# Fitting a minibinder to a partly greasy, partly charged site on an ABC transporter

This site on a Comamonas ABC transporter poses a mixed chemical problem. Leucines, alanines and tryptophans lie beside acidic side chains and exposed backbone groups, so a binder has to cover nonpolar surface without leaving polar atoms stranded.

Target: MRALDDHEAAVQQPCLHWHDLRLAGAAPTAPGWSKTLSPGLILLLDASGDAAAPWLPVLAGRVPALSGQLHCGGVDSRHLQAYAAQVFWQNPREPLARREQLVSEWVAQTAQRWPLWDEAAWQRHVQGFVLKPQLGKPLWHLSTGSLRKLWMAAALASGAKLTVIDEPTAGLDGTALRYLQQALDALGAQLADAEAEDAAEVPPRWVLVAHWEALSDVTWDALVELPDPVG

Starting 86-residue minibinder: MSPSAFSAENYEADLPDLEDLEYEYAEYMDEEEYEEFAEIMEEFRELIEDAKNNKDGTEKEYKRRFRELMRRYLDLLFRVRRRKRQ

Here is the predicted structure of the unmutated complex.
Amino acid sequence: MRALDDHEAAVQQPCLHWHDLRLAGAAPTAPGWSKTLSPGLILLLDASGDAAAPWLPVLAGRVPALSGQLHCGGVDSRHLQAYAAQVFWQNPREPLARREQLVSEWVAQTAQRWPLWDEAAWQRHVQGFVLKPQLGKPLWHLSTGSLRKLWMAAALASGAKLTVIDEPTAGLDGTALRYLQQALDALGAQLADAEAEDAAEVPPRWVLVAHWEALSDVTWDALVELPDPVG
Amino acid sequence: MSPSAFSAENYEADLPDLEDLEYEYAEYMDEEEYEEFAEIMEEFRELIEDAKNNKDGTEKEYKRRFRELMRRYLDLLFRVRRRKRQ
Repeated sequence: MRALDDHEAAVQQPCLHWHDLRLAGAAPTAPGWSKTLSPGLILLLDASGDAAAPWLPVLAGRVPALSGQLHCGGVDSRHLQAYAAQVFWQNPREPLARREQLVSEWVAQTAQRWPLWDEAAWQRHVQGFVLKPQLGKPLWHLSTGSLRKLWMAAALASGAKLTVIDEPTAGLDGTALRYLQQALDALGAQLADAEAEDAAEVPPRWVLVAHWEALSDVTWDALVELPDPVG
Repeated sequence: MSPSAFSAENYEADLPDLEDLEYEYAEYMDEEEYEEFAEIMEEFRELIEDAKNNKDGTEKEYKRRFRELMRRYLDLLFRVRRRKRQ
């Protein structure tokens, strides 16, 4: 039966993968970038500090690649809006869209958007990052560090099929950093356990963390070095 | 059919990138570190071969073992990298 014989198509749809992906600013001779990733907690290594800014918007479906194919969970990124709809990424380089919105209102709106929002996890992260005093404030009243804690707590709780975290340690004191490491490690273990037990009942999830080094006490499923954006 | 099942082929495809990073920092490794990287890479290959043959483990066990090797690899890599920056 030829209709069911094409195992390449079936395998490609369920994964996070890209083939011959190129950035608009890359040299014409730069090689394309290809990668296939199993679900889990993934370190995107940005050793120079220059690669995350151009690559993450493409991987998150905010802008198209110059060329190549990118798929997540069976959705082709050439359908940019559909692709981006499955991605949680609060880009720290973007200005606040609604500065006067209360944190609590932003959280409620965010939780409503994500059907797999994990309220129990959210409450743990509120406690671990000590976010309760911030909930009644407008977003622009938060320090850079508190805002990043909010974004990471929501990202971790979102359940989004593709979750992107950039600059995870920026603005964090030692206590917050230790909690972040514990929370990431726990999430990675949870994803590994869920994938192994019964994947048909739990959708796959990729959590991409862009950072210049590995975080202490975090166990990763993969290391991916981000290519030089120029080539 | 679920794509979330452990795929030894996906992990195998990762290994050349890990080897490339190892080579990038090779001149900053002492002999013990170089031997430790080689040991870790060999363990990765053995784990992948075991998983391909579906020999003695479950997908959960293969995933856990891979994650532990990745932790050892990264701890060593960034220890060497911090020395390069000094």

Every structure and change in binding here comes from a computational assessment of predicted interfaces, with nothing measured. The binder starts with helices 1 and 3 against the target, and each design modifies the best one so far, called the template.

## Design 1

Met29→Ala, in a binder loop, is predicted to be harmful. Neither residue has a steady target contact, yet helix 1 loses its packing against target Leu223 and a salt bridge to target Lys35. The methionine may help position that helix.

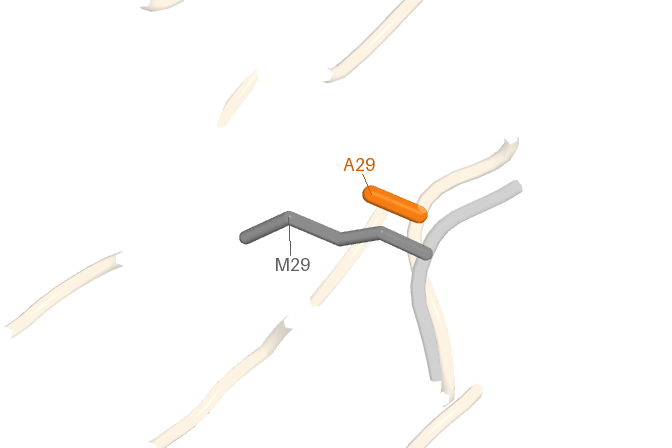
Met29→Ala, with the old side chain gray and the new one orange; target residues, blue in close-ups, are too distant to appear. Here and below, any dashes link polar atoms that lie close in one sampled model; some don't hold up in repeat predictions, and the text doesn't count them.

## Design 2

Ser4→Glu underperforms in silico. This loop position makes no lasting contact either way, but binder Lys60 loses its salt bridge to target Asp193, and binder Arg81 its packing against target Trp212. The effect appears indirect.

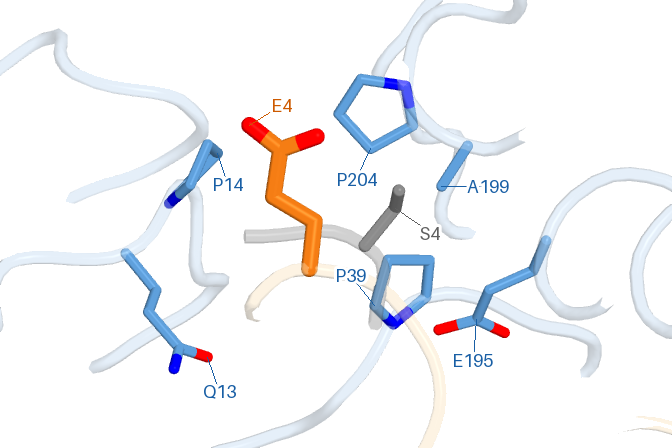
Ser4→Glu, with target Gln13, Pro14, Pro39 and Glu195.

## Design 3

Met70→Leu, in helix 3, outperforms the template in silico and is carried forward. Both side chains rest against target Trp220 and Ala222, so new contacts do not explain the gain. Leucine is less flexible and may fill the same space at a lower entropic cost.

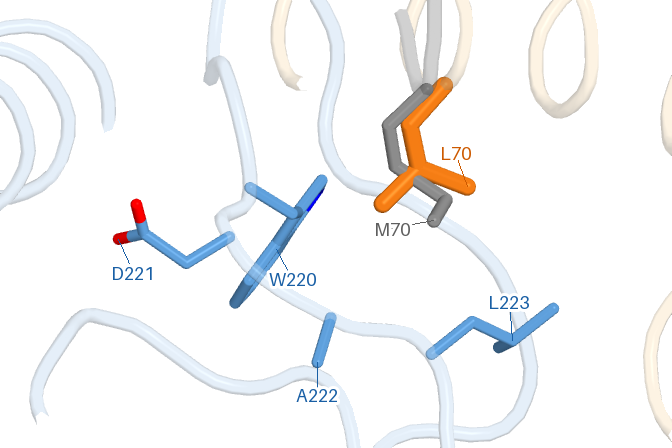
Met70→Leu, with target Trp220, Asp221, Ala222 and Leu223.

## Design 4

Asn10→Gly + Leu21→Asn + Arg71→Thr is far less likely to bind, by the model, and yields no reliable pose. In the template, binder Asn10 hydrogen-bonds to target Ser38, while binder Leu21 grazes target Leu45 and Leu223. Binder Arg71 pairs with target Asp217 and hydrogen-bonds to target Thr219. Threonine cannot replace that charge, and glycine may loosen helix 1, but their effects cannot be separated.

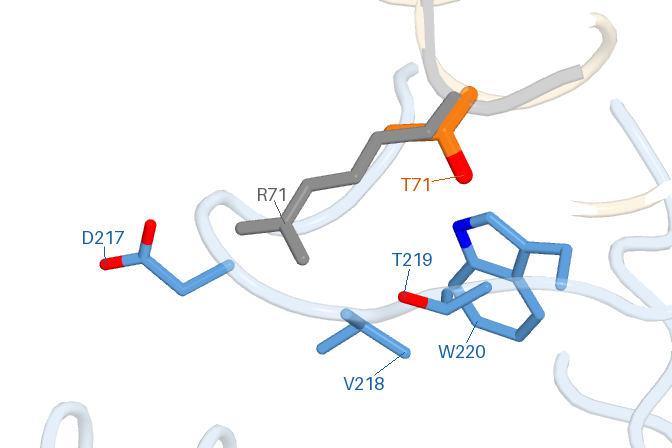
Arg71→Thr, with target Asp217, Val218, Thr219 and Trp220.

## Design 5

Asn10→Tyr + Lys63→Glu + Phe78→Tyr is predicted to be very harmful, leaving the binder's placement uncertain. Binder Lys63 pairs with target Asp221 in the template, so glutamate probably brings repulsion. Binder Phe78 lies against target Leu45, Glu213 and Ala214, where an added hydroxyl could be costly to bury.

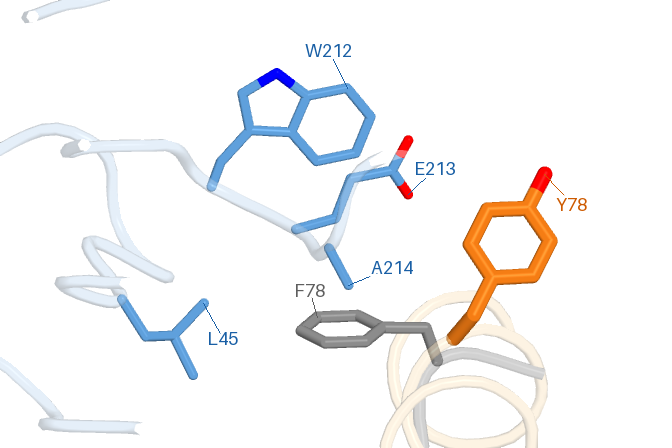
Phe78→Tyr laid onto the template's pose, with target Leu45, Trp212, Glu213 and Ala214.

## Design 6

Arg64→Gln is predicted to be harmless but no improvement, so the template stays. The arginine in helix 3 has no steady partner, and glutamine only brushes target Asp193, suggesting a peripheral position.

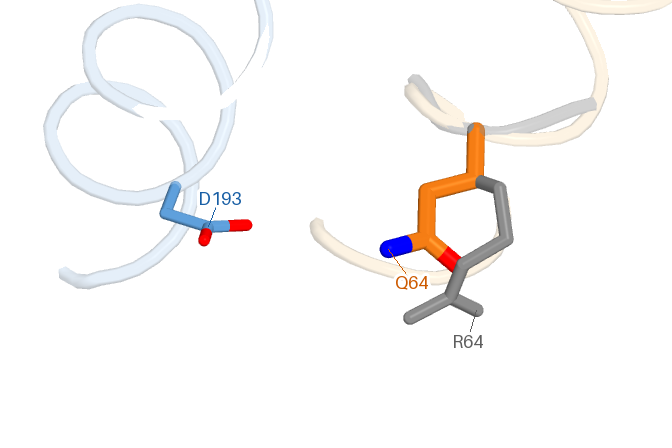
Arg64→Gln, with target Asp193.

## Design 7

Glu59→Val + Arg67→Lys + Arg81→Val, all in helix 3, underperforms badly in silico. Position 59 has no steady contact before or after. Binder Lys67 keeps the salt bridge to target Asp221 but loses arginine's contact with target Ala192 and its hydrogen bond to the target Thr219 backbone. Binder Val81 gives up hydrogen bonds to the backbone of target Ala47 and Trp212, although binder Arg85 picks up the first. Binder Lys63 also loses its salt bridge, so the cost may be cumulative.

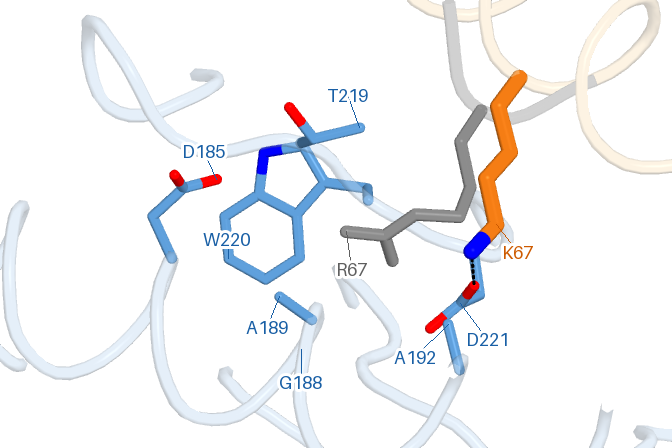
Arg67→Lys, with target Ala192, Thr219 and Asp221.

## Design 8

With Phe6→Arg + Leu70→Lys + Tyr73→Ile, the model finds binding much less likely and cannot settle on a pose. In the template, binder Phe6 has no steady contact and binder Tyr73 just reaches target Leu223. The likeliest culprit is Lys70, which puts a charge where leucine covers target Trp220 and Ala222, though it is not tested alone.

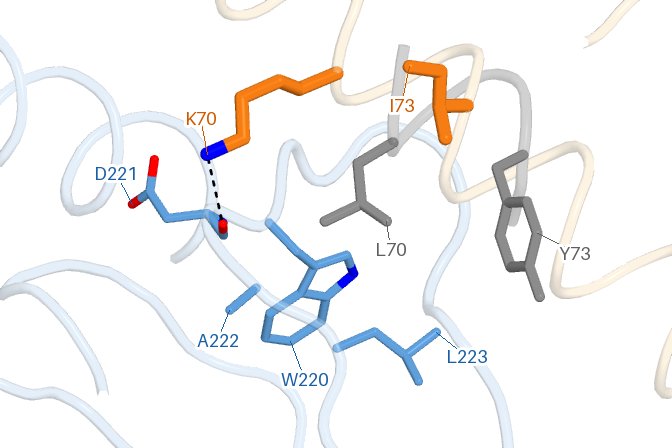
Leu70→Lys + Tyr73→Ile, with target Trp220, Asp221, Ala222 and Leu223.

## Design 9

Phe6→Lys is predicted to be harmful. Neither loop residue holds on to the target, but the binder shifts. Binder Asp14 trades its salt bridge with target Lys35 for contact with target Ala222, and binder Arg67 loses its bond to the target Thr219 backbone. A new backbone hydrogen bond from binder Ala13 to target Lys35 apparently does not compensate.

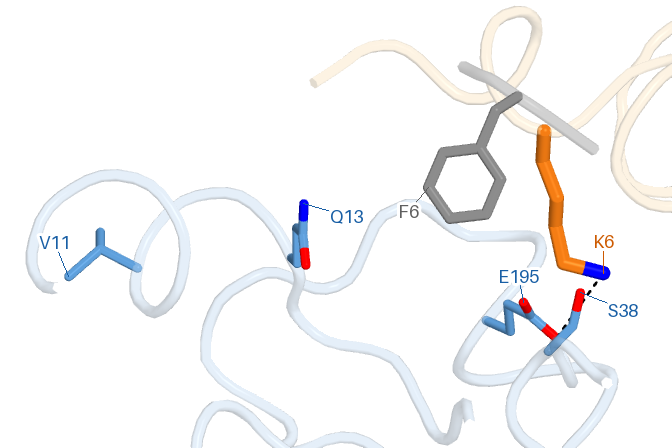
Phe6→Lys, with target Val11, Gln13, Ser38 and Glu195.

## Design 10

Asp17→Val + Leu18→Asn + Phe78→Lys greatly underperforms in silico, with no dependable pose. It removes the binder's Asp17 salt bridge to target Lys35 and puts polar groups where Leu18 and Phe78 cover target Leu223 and Leu45, respectively. Any of these could contribute.

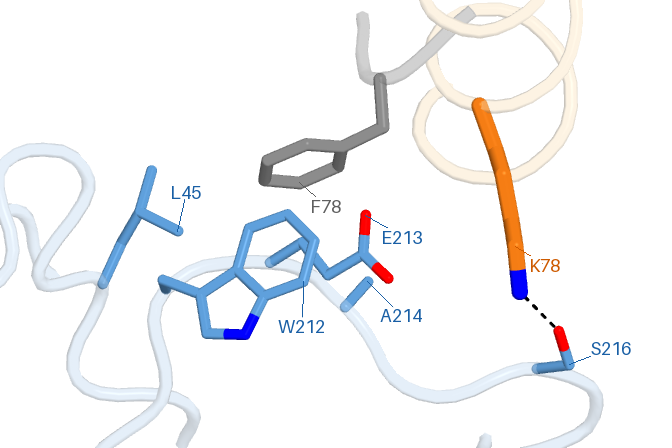
Phe78→Lys, with target Leu45, Trp212, Glu213 and Ala214.

## Design 11

Pro3→Ala + Lys60→Ala + Phe66→Trp comes out about level in silico and is not kept. Loop position 3 still has no steady contact. In helix 3, Ala60 loses lysine's salt bridge to target Glu197, while Trp66 donates a hydrogen bond to the backbone of target Asp221, which phenylalanine cannot do. The pose shifts and helix 1 exchanges some contacts, so gains and losses may cancel.

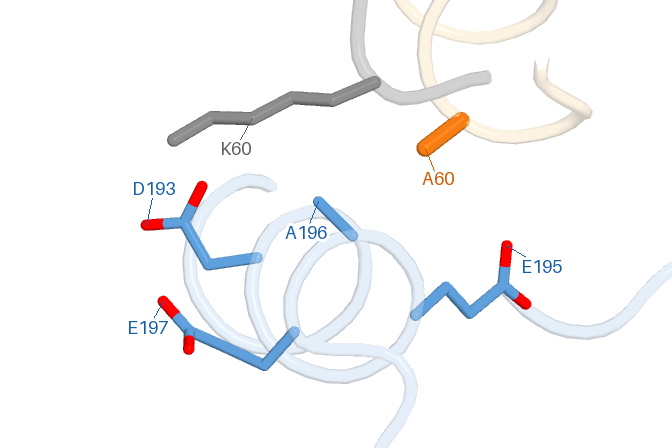
Lys60→Ala, with target Asp193, Glu195, Ala196 and Glu197.

## Design 12

Phe66→Tyr makes binding less likely, by the model. Phenylalanine only skims target Asp221, and tyrosine adds a faint contact with target Ala222 but no hydrogen bond. The binder moves, and its Asp17 and Leu18 let go of target Lys35 and Leu223. New packing by binder Tyr11 and Leu70 seems insufficient to repay this.

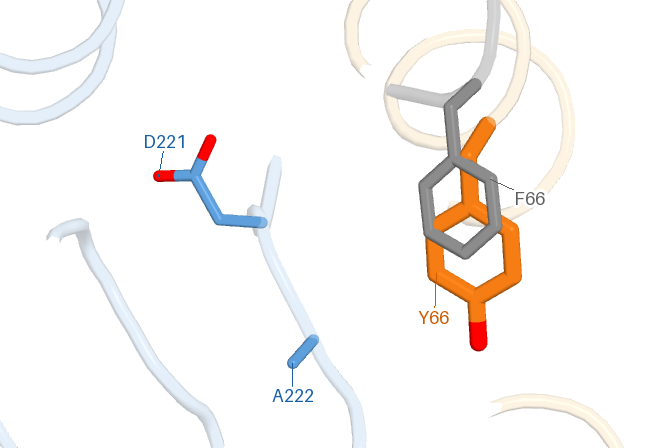
Phe66→Tyr, with target Asp221 and Ala222.

## Design 13

Lys63→Gln is predicted to be severely harmful, and no trustworthy pose emerges. The lysine lies against target Ala192 and forms a salt bridge with target Asp221. Glutamine is polar but neutral, so this lone substitution suggests that the positive charge is what matters.

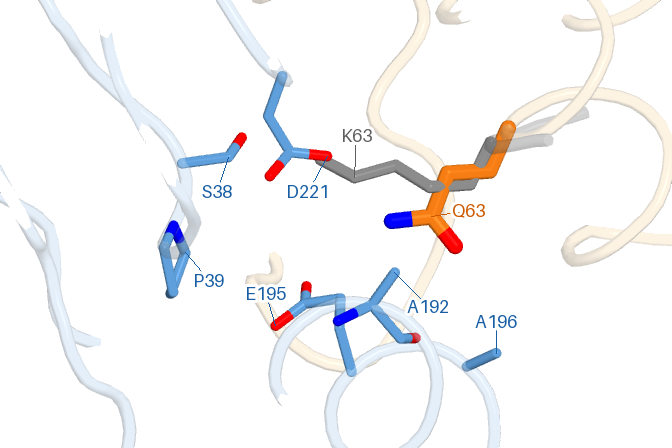
Lys63→Gln, with target Pro39, Ala192, Glu195 and Asp221.

## Design 14

Pro3→Gln + Arg81→Phe + Arg85→Met is far less likely to bind, by the model, which cannot place it confidently. In the template, binder Pro3 has no steady partner, Arg81 hydrogen-bonds to the backbone of target Ala47 and Trp212, and binder Arg85 leans on that tryptophan. Replacing both arginines leaves neither position a side-chain donor, which may explain the drop.

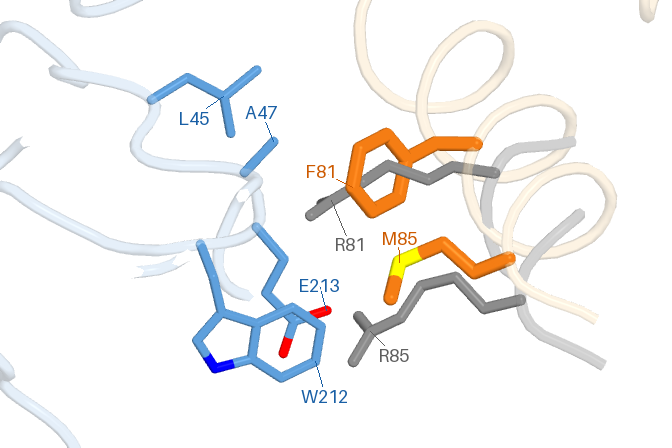
Arg81→Phe + Arg85→Met, with target Leu45, Ala47, Trp212 and Glu213.

## Design 15

Phe6→Ile + Asp14→Glu + Arg71→Lys is predicted to be harmless, with no gain to carry forward. Position 6 still lacks a steady contact. Binder Glu14 touches target Ala222 instead of pairing with target Lys35. Binder Lys71 lies against target Asp217 and Thr219 without arginine's salt bridge or hydrogen bond. The contacts do not explain why these losses cost so little.

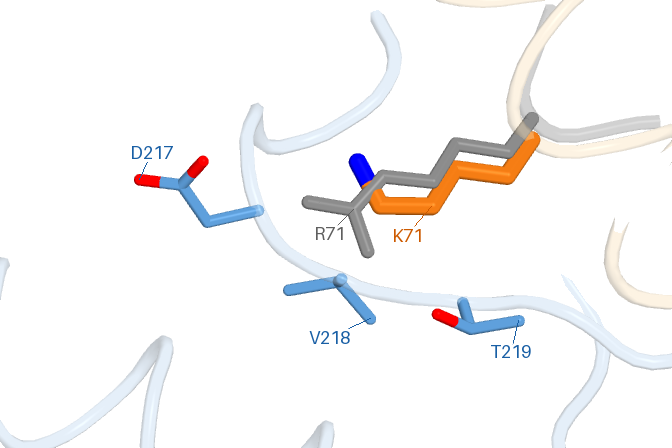
Arg71→Lys, with target Asp217, Val218 and Thr219.

## Design 16

Lys63→Arg + Phe66→Trp + Arg81→Leu outperforms in silico and becomes the template. Binder Arg63 keeps the salt bridge to target Asp221, and its broader charged group also reaches target Glu195 and the target Pro39 backbone. Binder Trp66 again bonds to the target Asp221 backbone.

Binder Leu81 makes no steady contact, but binder Arg85 takes over the hydrogen bonds to target Ala47 and Trp212. That handover is only partial in design 7 and impossible in design 14, which may be why losing Arg81 is tolerated here. No single substitution can be credited with the gain.

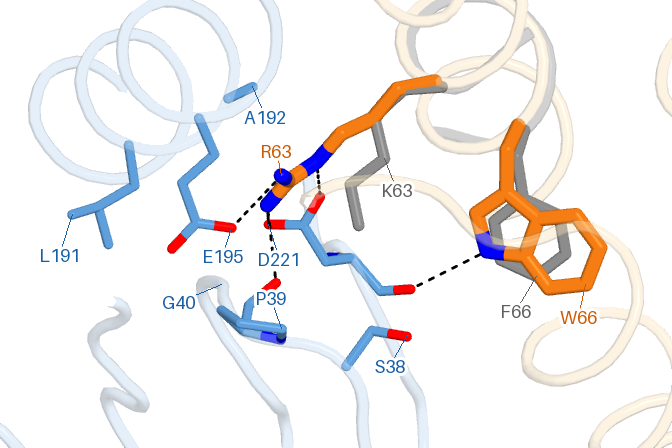
Lys63→Arg + Phe66→Trp, with target Pro39, Ala192, Glu195 and Asp221.

## Design 17

Leu74→Ile, in helix 3, is predicted to be helpful and is kept. Isoleucine retains contact with target Leu43, Trp220 and Leu223 while dropping target Ala214, and binder Arg71 gains packing against target Thr219. Branching nearer the backbone may fit this nonpolar patch more closely.

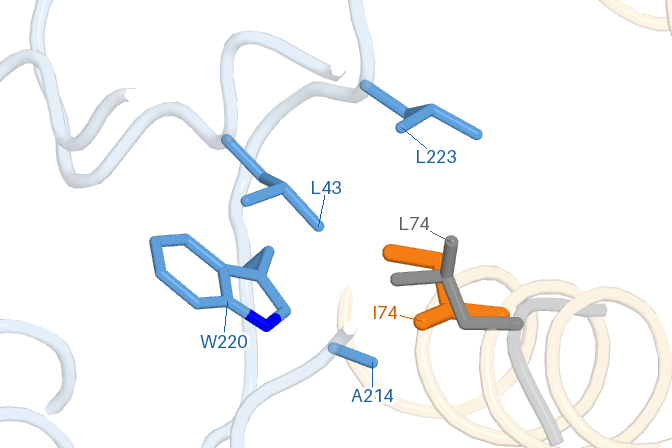
Leu74→Ile, with target Leu43, Ala214, Trp220 and Leu223.

## What this target wants from a binder

The best overall is design 17, which carries Lys63→Arg + Phe66→Trp + Met70→Leu + Leu74→Ile + Arg81→Leu and far outperforms the start in silico.

Final sequence: MSPSAFSAENYEADLPDLEDLEYEYAEYMDEEEYEEFAEIMEEFRELIEDAKNNKDGTEKEYRRRWRELLRRYIDLLFRVLRRKRQ

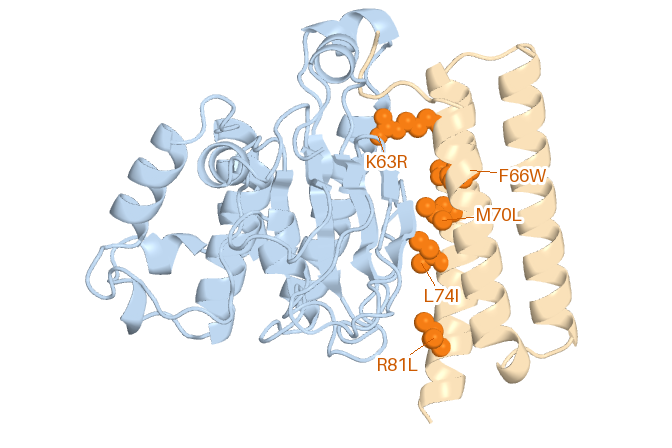
The final complex, with the target pale blue, the binder pale orange and side chains that differ from the start as orange spheres.

The predictions favor a nonpolar stripe on binder helix 3, with Leu70, Ile74 and Phe78 covering the patch around target Leu43, Leu45, Trp220 and Leu223. Beside it, they favor positive side chains: binder Arg63 and Arg67 at target Asp221, binder Arg71 at target Asp217, and binder Arg82 at target Glu213. The case for charge is clearest at position 63, and lysine appears tolerable at 71.

The favored design also offers donors to the target's backbone, from binder Trp66 and an arginine at 81 or 85. Helix 1 supplies Asp14 and Asp17 for target Lys35, plus Leu18 and Leu21 for target Leu223.

The predictions argue against a neutral or acidic residue at binder position 63, tyrosine at 66, and assuming that loops without contacts are free to change. On the weaker evidence of combined substitutions, they also disfavor lysine in the nonpolar stripe and removing both Arg81 and Arg85.